# Editing a nanobody against a Paenibacillus ubiquitin-like domain

The target was a ubiquitin-like domain-containing protein from an unclassified Paenibacillus, possibly just one domain of it.

Target sequence: MQSAIITFIINSGQTETVQDLEISLGITLKQLLVLLQTAYLLPEQHQFKCEFSATGEEWNSLEDGEMLSNVIFGDGSLIRIILI

Starting nanobody: QVQLVESGGGSVQAGGSLRLSCAASGYTFNIFLFAWFRQAPGKGDERVAVIFRDTGETNYADSVKGRFTISQDNAKNTVYLQMNSLKPEDTALYYCASLTLSSSATLGANWGQGTQVTVSS

Folding the sequences together gives this model.
């Protein structure tokens, strides 16, 4: 199973936290988010706006049903989660 | 990296029991959490059970409380899901997940490929 190191950014409007993750890419964004909520690294009772960037300069919406291997092809991509 | 391999799935009649295993290999020293998930056709993923490695703290989905038990054998780097009083709605692909935290503070998230459980009425 292919993996990559990504930068995970959580933005609550008041604070921004940055965490590097090494993840197996054979899963959806939703599966990753639920696992992080399970570990208390994301709150369970928020709506999320999810965005993807290969470089940090251009951001596109990312649906939580998206398979991570469809958008991530190597280390250094960023996923930003905005709590709403 | 951690590799996870599930086993123990199969077909069973309603009311029966199964025990799933999830064996971890690779850099297992840094695992702090195991979880079991399930995915039924046409449904989203459901978190079934979680165990925190250090404390032994567990948590269960309401749909399985009292019937399923997660446990661990840290000497074998293996986590188990004991499933009793199985119902047809428990039919799903069951897969395990782990989270690691390295000494450099990098989180690792890994999933197994899953083992099929089929419960017939």
């Amino acid at each position: 199973m292919q993996s990559a190191i990504i930068t995970f950014i959580i933005n609550s409007g008041q604070t921004e936290t940055v965490q590097d993750l090494e993840i197996s890419l054979g899963i959806t964004l939703k599966q990753l988010l639920v696992l992080l909520q399970t570990a208390y690294l994301l709150p369970e009772q928020h709506q999320f706006k999810c965005e993807f960037s290969a470089t940090g300069e251009e951001w596109n919406s990312l649906e939580d049903g998206e398979m991570l291997s469809n958008v991530i092809f190597g280390d250094g991509s960023l996923i930003r989660i905005i709590l709403i | 990296q951690v590799q996870l391999v599930e086993s123990g799935g199969g077909s069973v009649q309603a009311g029966g029991s199964l025990r799933l295993s999830c064996a971890a290999s690779g850099y297992t020293f840094n695992i702090f959490l195991f979880a079991w998930f399930r995915q039924a056709p046409g449904k989203g993923d459901e978190r079934v059970a979680v165990i925190f490695r250090d404390t032994g703290e567990t948590n269960y989905a309401d749909s399985v409380k009292g019937r399923f038990t997660i446990s661990q054998d840290n000497a074998k780097n293996t986590v188990y899901l004991q499933m009793n009083s199985l119902k047809p709605e428990d039919t799903a692909l069951y897969y395990c997940a782990s989270l690691t935290l390295s000494s450099s503070a990098t989180l690792g998230a890994n999933w197994g490929q899953g083992t099929q459980v089929t419960v017939s009425s």

Every structure and binding outcome here was computed, not measured. Residues are numbered sequentially along each chain, not by an antibody scheme.

The nanobody began with its CDR3 lying along a target strand, where binder Leu107 and Ala109 made backbone hydrogen bonds to Asp20, Glu22 and Ser24. Beside this, binder Leu33, Phe37, Val50, Ala97, Leu99 and Trp111 covered a target helix around Leu35 and Thr38. Each step edited the working design, meaning the best one so far.

## 1. L107I

Binder Leu107 rested against target Gln19, Leu21 and Leu41. The predicted call on L107I was enhanced binding, and it entered the working design. Isoleucine kept the same contacts, but it branches close to the backbone, which may have favored the extended shape needed for strand pairing.

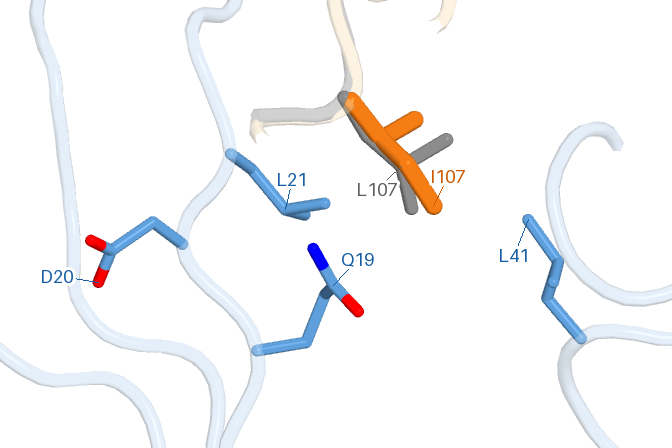
L107I beside target Gln19, Asp20, Leu21 and Leu41, with the old side chain gray, the new one orange and the target blue. Here and below, any dashes link polar atoms that lie close in one sampled model; the description keeps to bonds found in a majority of the models.

## 2. I107L, G108P and A109S

Binder Ile107 and Ala109 paired with the target strand, while Gly108 grazed Glu22. Modeling suggested that the nanobody lost much of its affinity with these edits, so they were dropped. No reliable pose emerged. Proline's rigid ring could have distorted the pairing, though it was not tested alone.

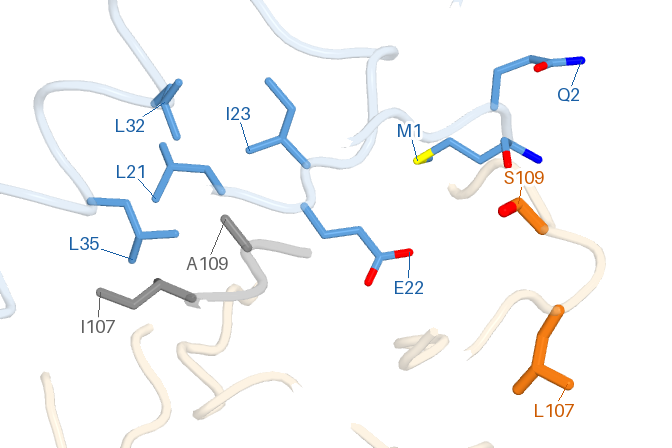
I107L and A109S laid onto the earlier pose, near target Leu21, Glu22, Ile23 and Leu35.

## 3. I107M

Binder Ile107 nestled against target Gln19, Leu21 and Leu41. In a word, the prediction for I107M was worse, and isoleucine stayed. Methionine reached the same partners, but binder Thr106 lost its packing on Asp20 and Leu21. Like leucine, methionine lacks the early branch that may steady this strand.

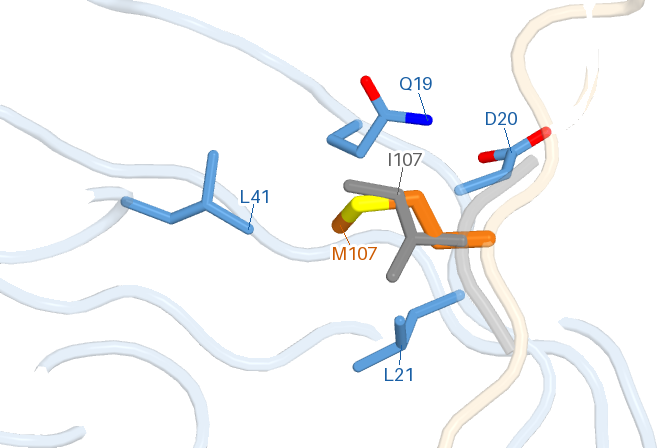
I107M with target Gln19, Asp20, Leu21 and Leu41.

## 4. T106P and I107L

Binder Thr106 lay against target Asp20 and Leu21, next to the strand-pairing Ile107. The pair of edits was predicted to reduce binding and was set aside. Pro106 additionally reached target Ile5, but Leu107 missed Leu41, and binder Ala105 lost its backbone hydrogen bond to Gln19. Leucine had already trailed isoleucine, so proline's share was unclear.

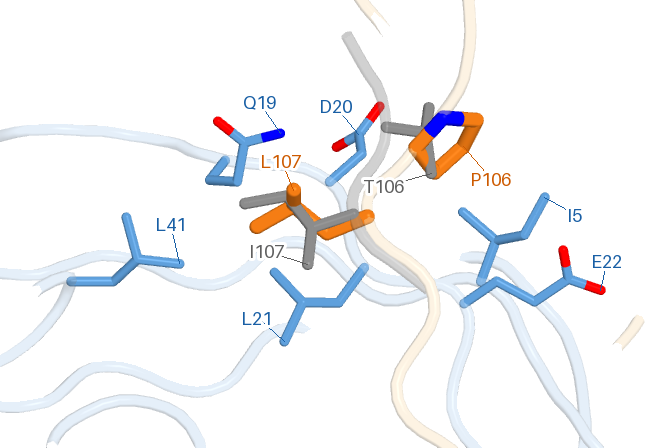
T106P and I107L with target Ile5, Gln19, Asp20, Leu21 and Leu41.

## 5. L99T

Binder Leu99 leaned on Leu35 of the target helix. Modeling suggested a loss of affinity upon L99T, which was not kept. Threonine touched both Leu35 and Ala39, and although binder Asn110 lost its hydrogen bond to Ser24, others formed elsewhere. A hydroxyl may have been costly on this greasy patch.

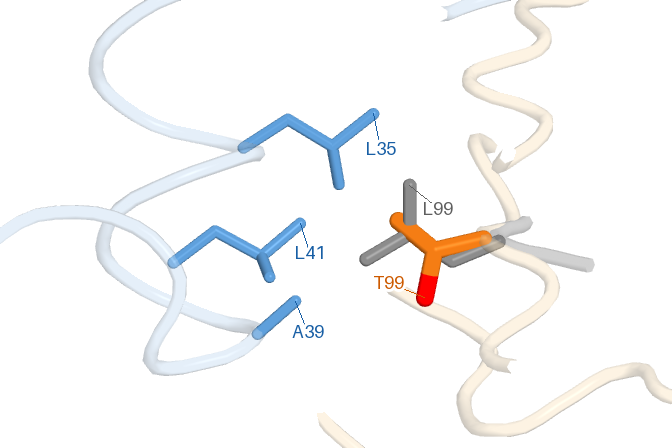
L99T with target Leu35, Ala39 and Leu41.

## 6. S98Y

Binder Ser98 only brushed target Leu35. The forecast for S98Y was much worse, and it was discarded. The complex had no dependable pose. Perhaps the large ring disturbed the base of CDR3 within the nanobody itself.

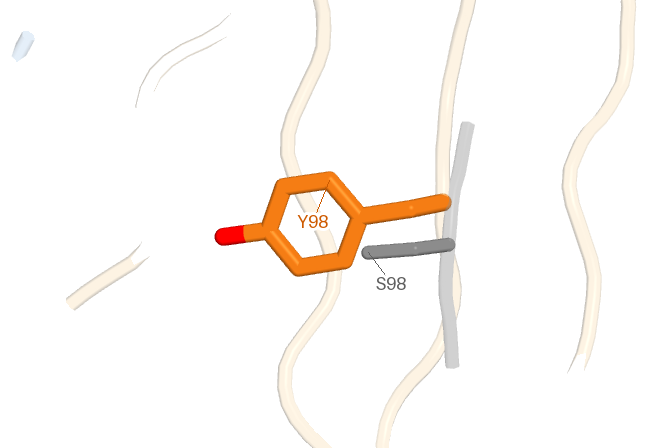
S98Y, with no target residue near enough to draw.

## 7. S98T, T106I and N110Y

Binder Ser98 skimmed target Leu35, Thr106 touched Asp20 and Leu21, and Asn110 hydrogen-bonded to Ser24. The predicted call was stronger binding, and all three edits joined the working design.

Thr98 and Ile106 kept their predecessors' partners, while Tyr110 switched to Glu22, both packing and hydrogen-bonding there. Binder Leu99 also gained Ala39 and Leu41. A more hydrophobic neighbor for Leu21 and a ring against Glu22 were both plausible benefits, but neither was isolated.

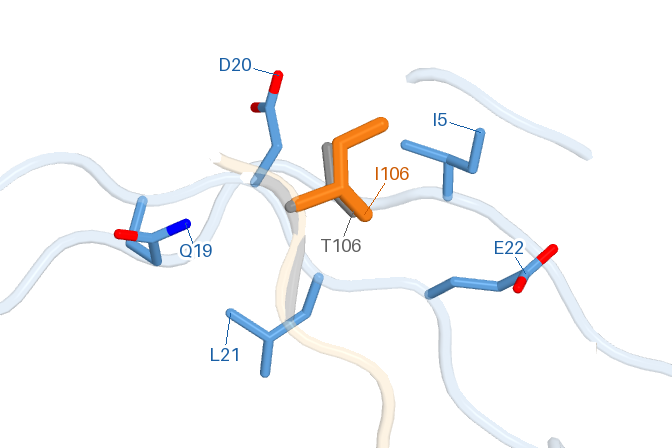
T106I with target Ile5, Gln19, Asp20, Leu21 and Glu22.

## 8. L33Y and F52I

Binder Leu33 covered target Thr38 and Ala39, and Phe52 lay against Tyr40. Modeling suggested a steep loss of affinity, so neither edit survived. Tyr33 added Leu35, but Ile52 made no lasting contact, and binder Asp45 lost its hydrogen bond to Gln31. The missing aromatic partner for Tyr40, crowding at 33, or both could have been responsible.

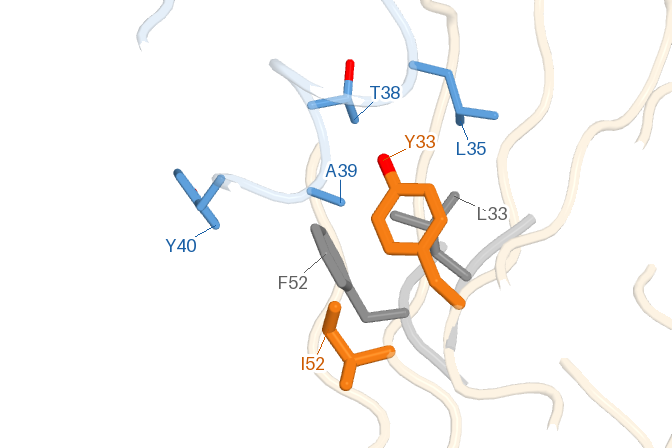
L33Y and F52I with target Leu35, Thr38, Ala39 and Tyr40.

## 9. F34M and L99V

Binder Phe34 had no consistent target contact, while Leu99 touched Leu35, Ala39 and Leu41. The prediction came out better, and both edits were carried forward. Met34 also stayed off the target. Val99 kept Leu35 and Ala39, binder Leu101 took over Leu41, and Phe37 settled against Leu35. Valine may have allowed a closer fit without threonine's polarity, though Met34 could also have contributed.

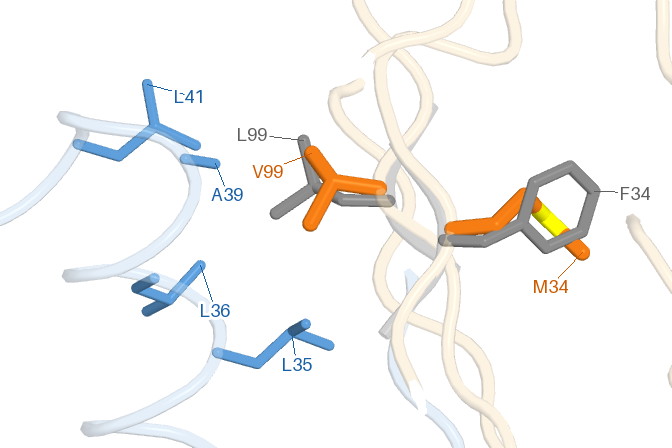
L99V and F34M with target Leu35, Leu36, Ala39 and Leu41.

## 10. F52Y

Binder Phe52 sat against target Tyr40. F52Y was predicted to make little difference to binding, so phenylalanine remained. Tyrosine preserved the packing and added hydrogen bonds to Tyr40 and the Thr38 backbone. These may merely have replaced bonds to water.

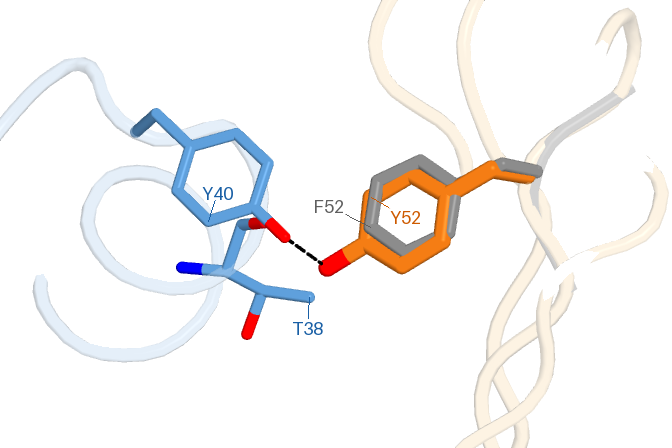
F52Y with target Thr38 and Tyr40.

## 11. F32G and T98D

Binder Phe32 touched target Ala39, and Thr98 just reached Leu35. Modeling suggested that these edits cost affinity, and they were left behind. Gly32 lost contact and Asp98 remained marginal, while binder Ile107 lost its packing on Gln19 and its backbone bond to Asp20. Either a looser CDR1 or a charge at the base of CDR3 might have unsettled the loops.

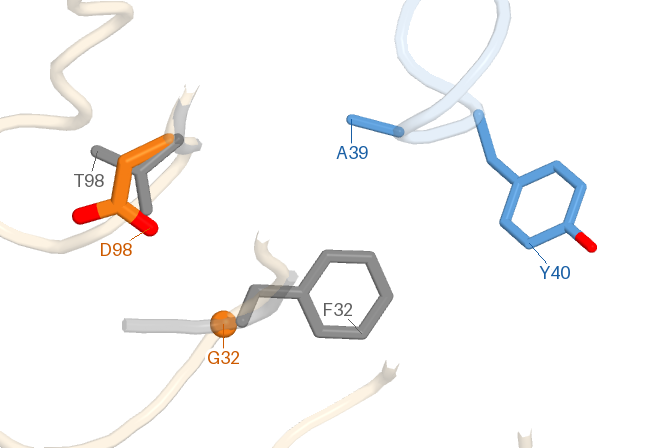
F32G and T98D with target Ala39 and Tyr40.

## 12. A97Q

Binder Ala97 pressed its methyl group against target Leu35. Summed up briefly, the prediction for A97Q was far worse, and alanine stayed. No convincing pose was found. A long, polar side chain probably could not fit this close to the helix.

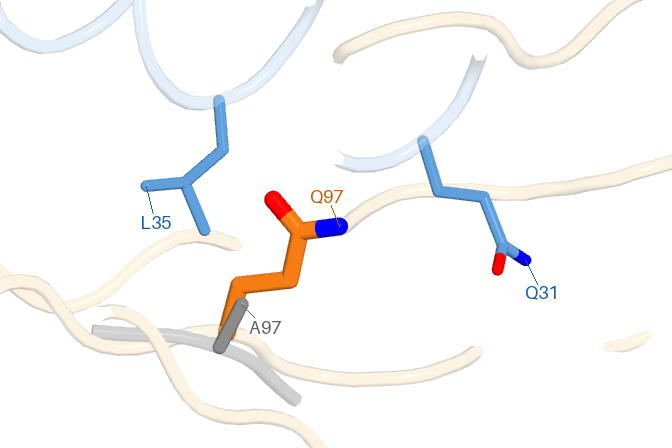
A97Q with target Gln31 and Leu35.

## 13. F32L

Binder Phe32 still rested on target Ala39. The predicted call on F32L was improved binding, and it became part of the working design. Yet leucine made no persistent target contact, and binder Leu101 and Ile106 lost their packing on Leu41 and Glu22, respectively. The contacts did not explain the gain.

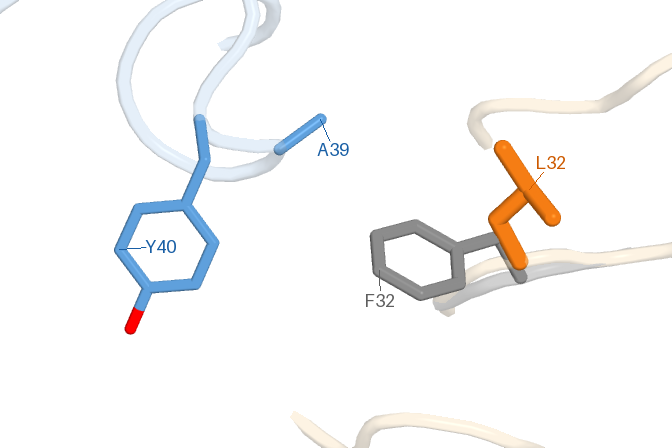
F32L with target Ala39 and Tyr40.

## 14. V50I

Binder Val50 met target Thr38. Modeling suggested that the nanobody retained about the same affinity upon V50I, which was not adopted. Isoleucine also touched only Thr38, so its extra carbon apparently found nothing useful to fill.

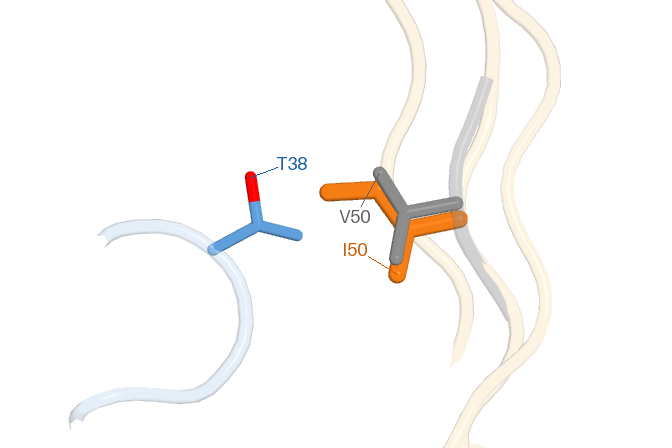
V50I with target Thr38.

## 15. L33F and A97I

Binder Leu33 contacted target Thr38 and Ala39, and Ala97 contacted Leu35. The computed verdict was much worse, and both edits were rejected. There was no trustworthy pose to inspect. Both added bulk against the helix, and crowding would fit steps 8 and 12, though blame could not be divided.

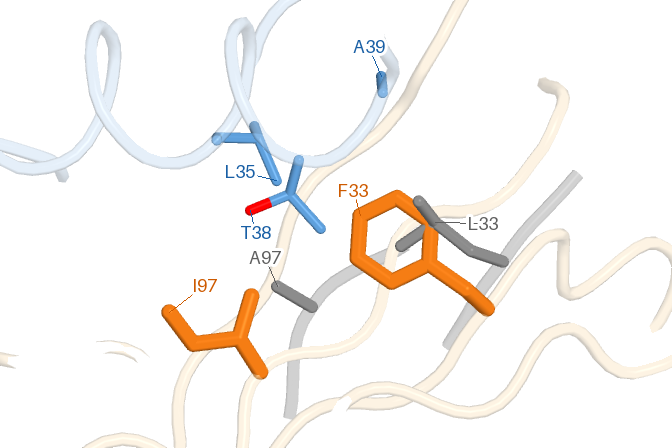
L33F and A97I with target Leu35, Thr38 and Ala39.

## 16. V50T

Binder Val50 again faced target Thr38. V50T was predicted to leave binding essentially unchanged, and valine was retained. Threonine held the same contact, suggesting that this spot tolerated some polarity as well as a small change in size.

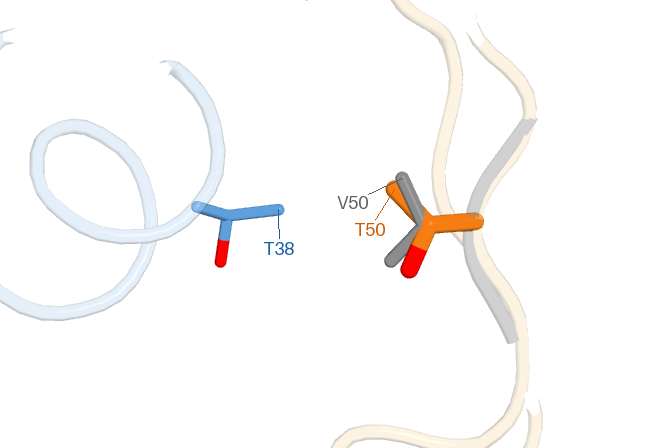
V50T with target Thr38.

## 17. V99L

Binder Val99 sat on target Leu35 and Ala39. Modeling suggested that affinity fell upon V99L, so the working design stood. Leucine traded Ala39 for Leu36, and binder Trp111 lost its backbone hydrogen bond to Ser24. With Met34 unchanged, this supported a benefit from valine itself, probably through its more compact fit.

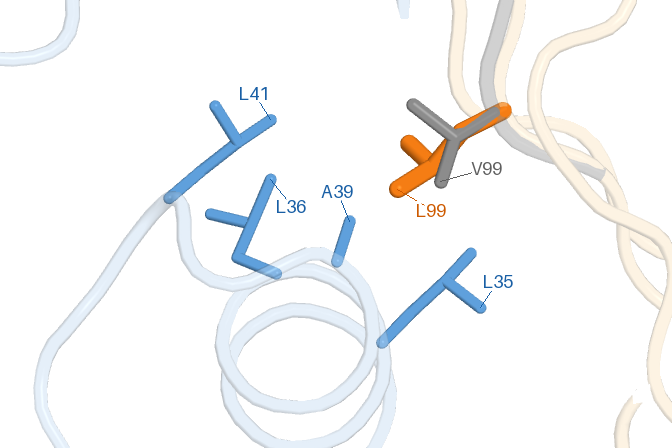
V99L with target Leu35, Leu36, Ala39 and Leu41.

## What this target wants from a binder

The best design came from step 13 and carried F32L, F34M, S98T, L99V, T106I, L107I and N110Y. It was predicted to bind far better than the start, with a confidently modeled interface.

Final nanobody: QVQLVESGGGSVQAGGSLRLSCAASGYTFNILLMAWFRQAPGKGDERVAVIFRDTGETNYADSVKGRFTISQDNAKNTVYLQMNSLKPEDTALYYCATVTLSSSAIIGAYWGQGTQVTVSS

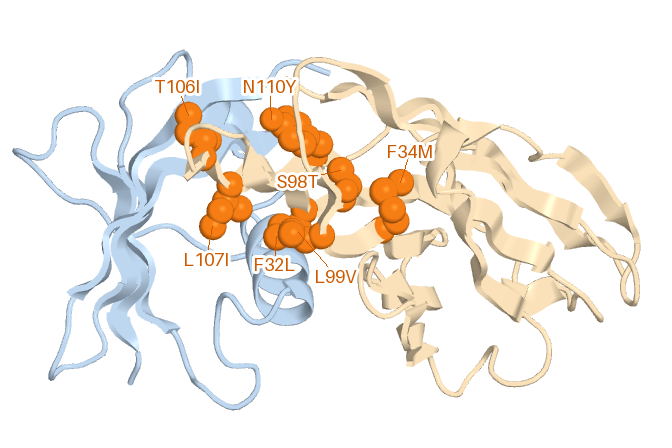
The final complex, with the target pale blue, the binder pale orange and side chains that differ from the start as orange spheres.

Along the target strand, the predictions favor backbone pairing through binder positions 107 and 109, with isoleucine at 107 ahead of leucine or methionine. Binder Ile106 and Tyr110 accompanied a gain, though only as part of a group.

Against the target helix, they favor compact, nonpolar side chains: alanine at binder 97, valine at 99 and probably leucine at 33. Binder position 52 suits an aromatic ring facing target Tyr40, position 50 accepts valine, isoleucine or threonine, and leucine beats phenylalanine at 32 for unclear reasons. Binder Phe37, Asp45, Arg47, Tyr95 and Trp111 also carry the modeled interface, including Arg47's salt bridge to target Glu44, but were never varied.

The predictions argue against bulk at binder 97 or 98, a hydroxyl at 99 and, less certainly, rings at 33 or proline in the strand-pairing stretch of CDR3.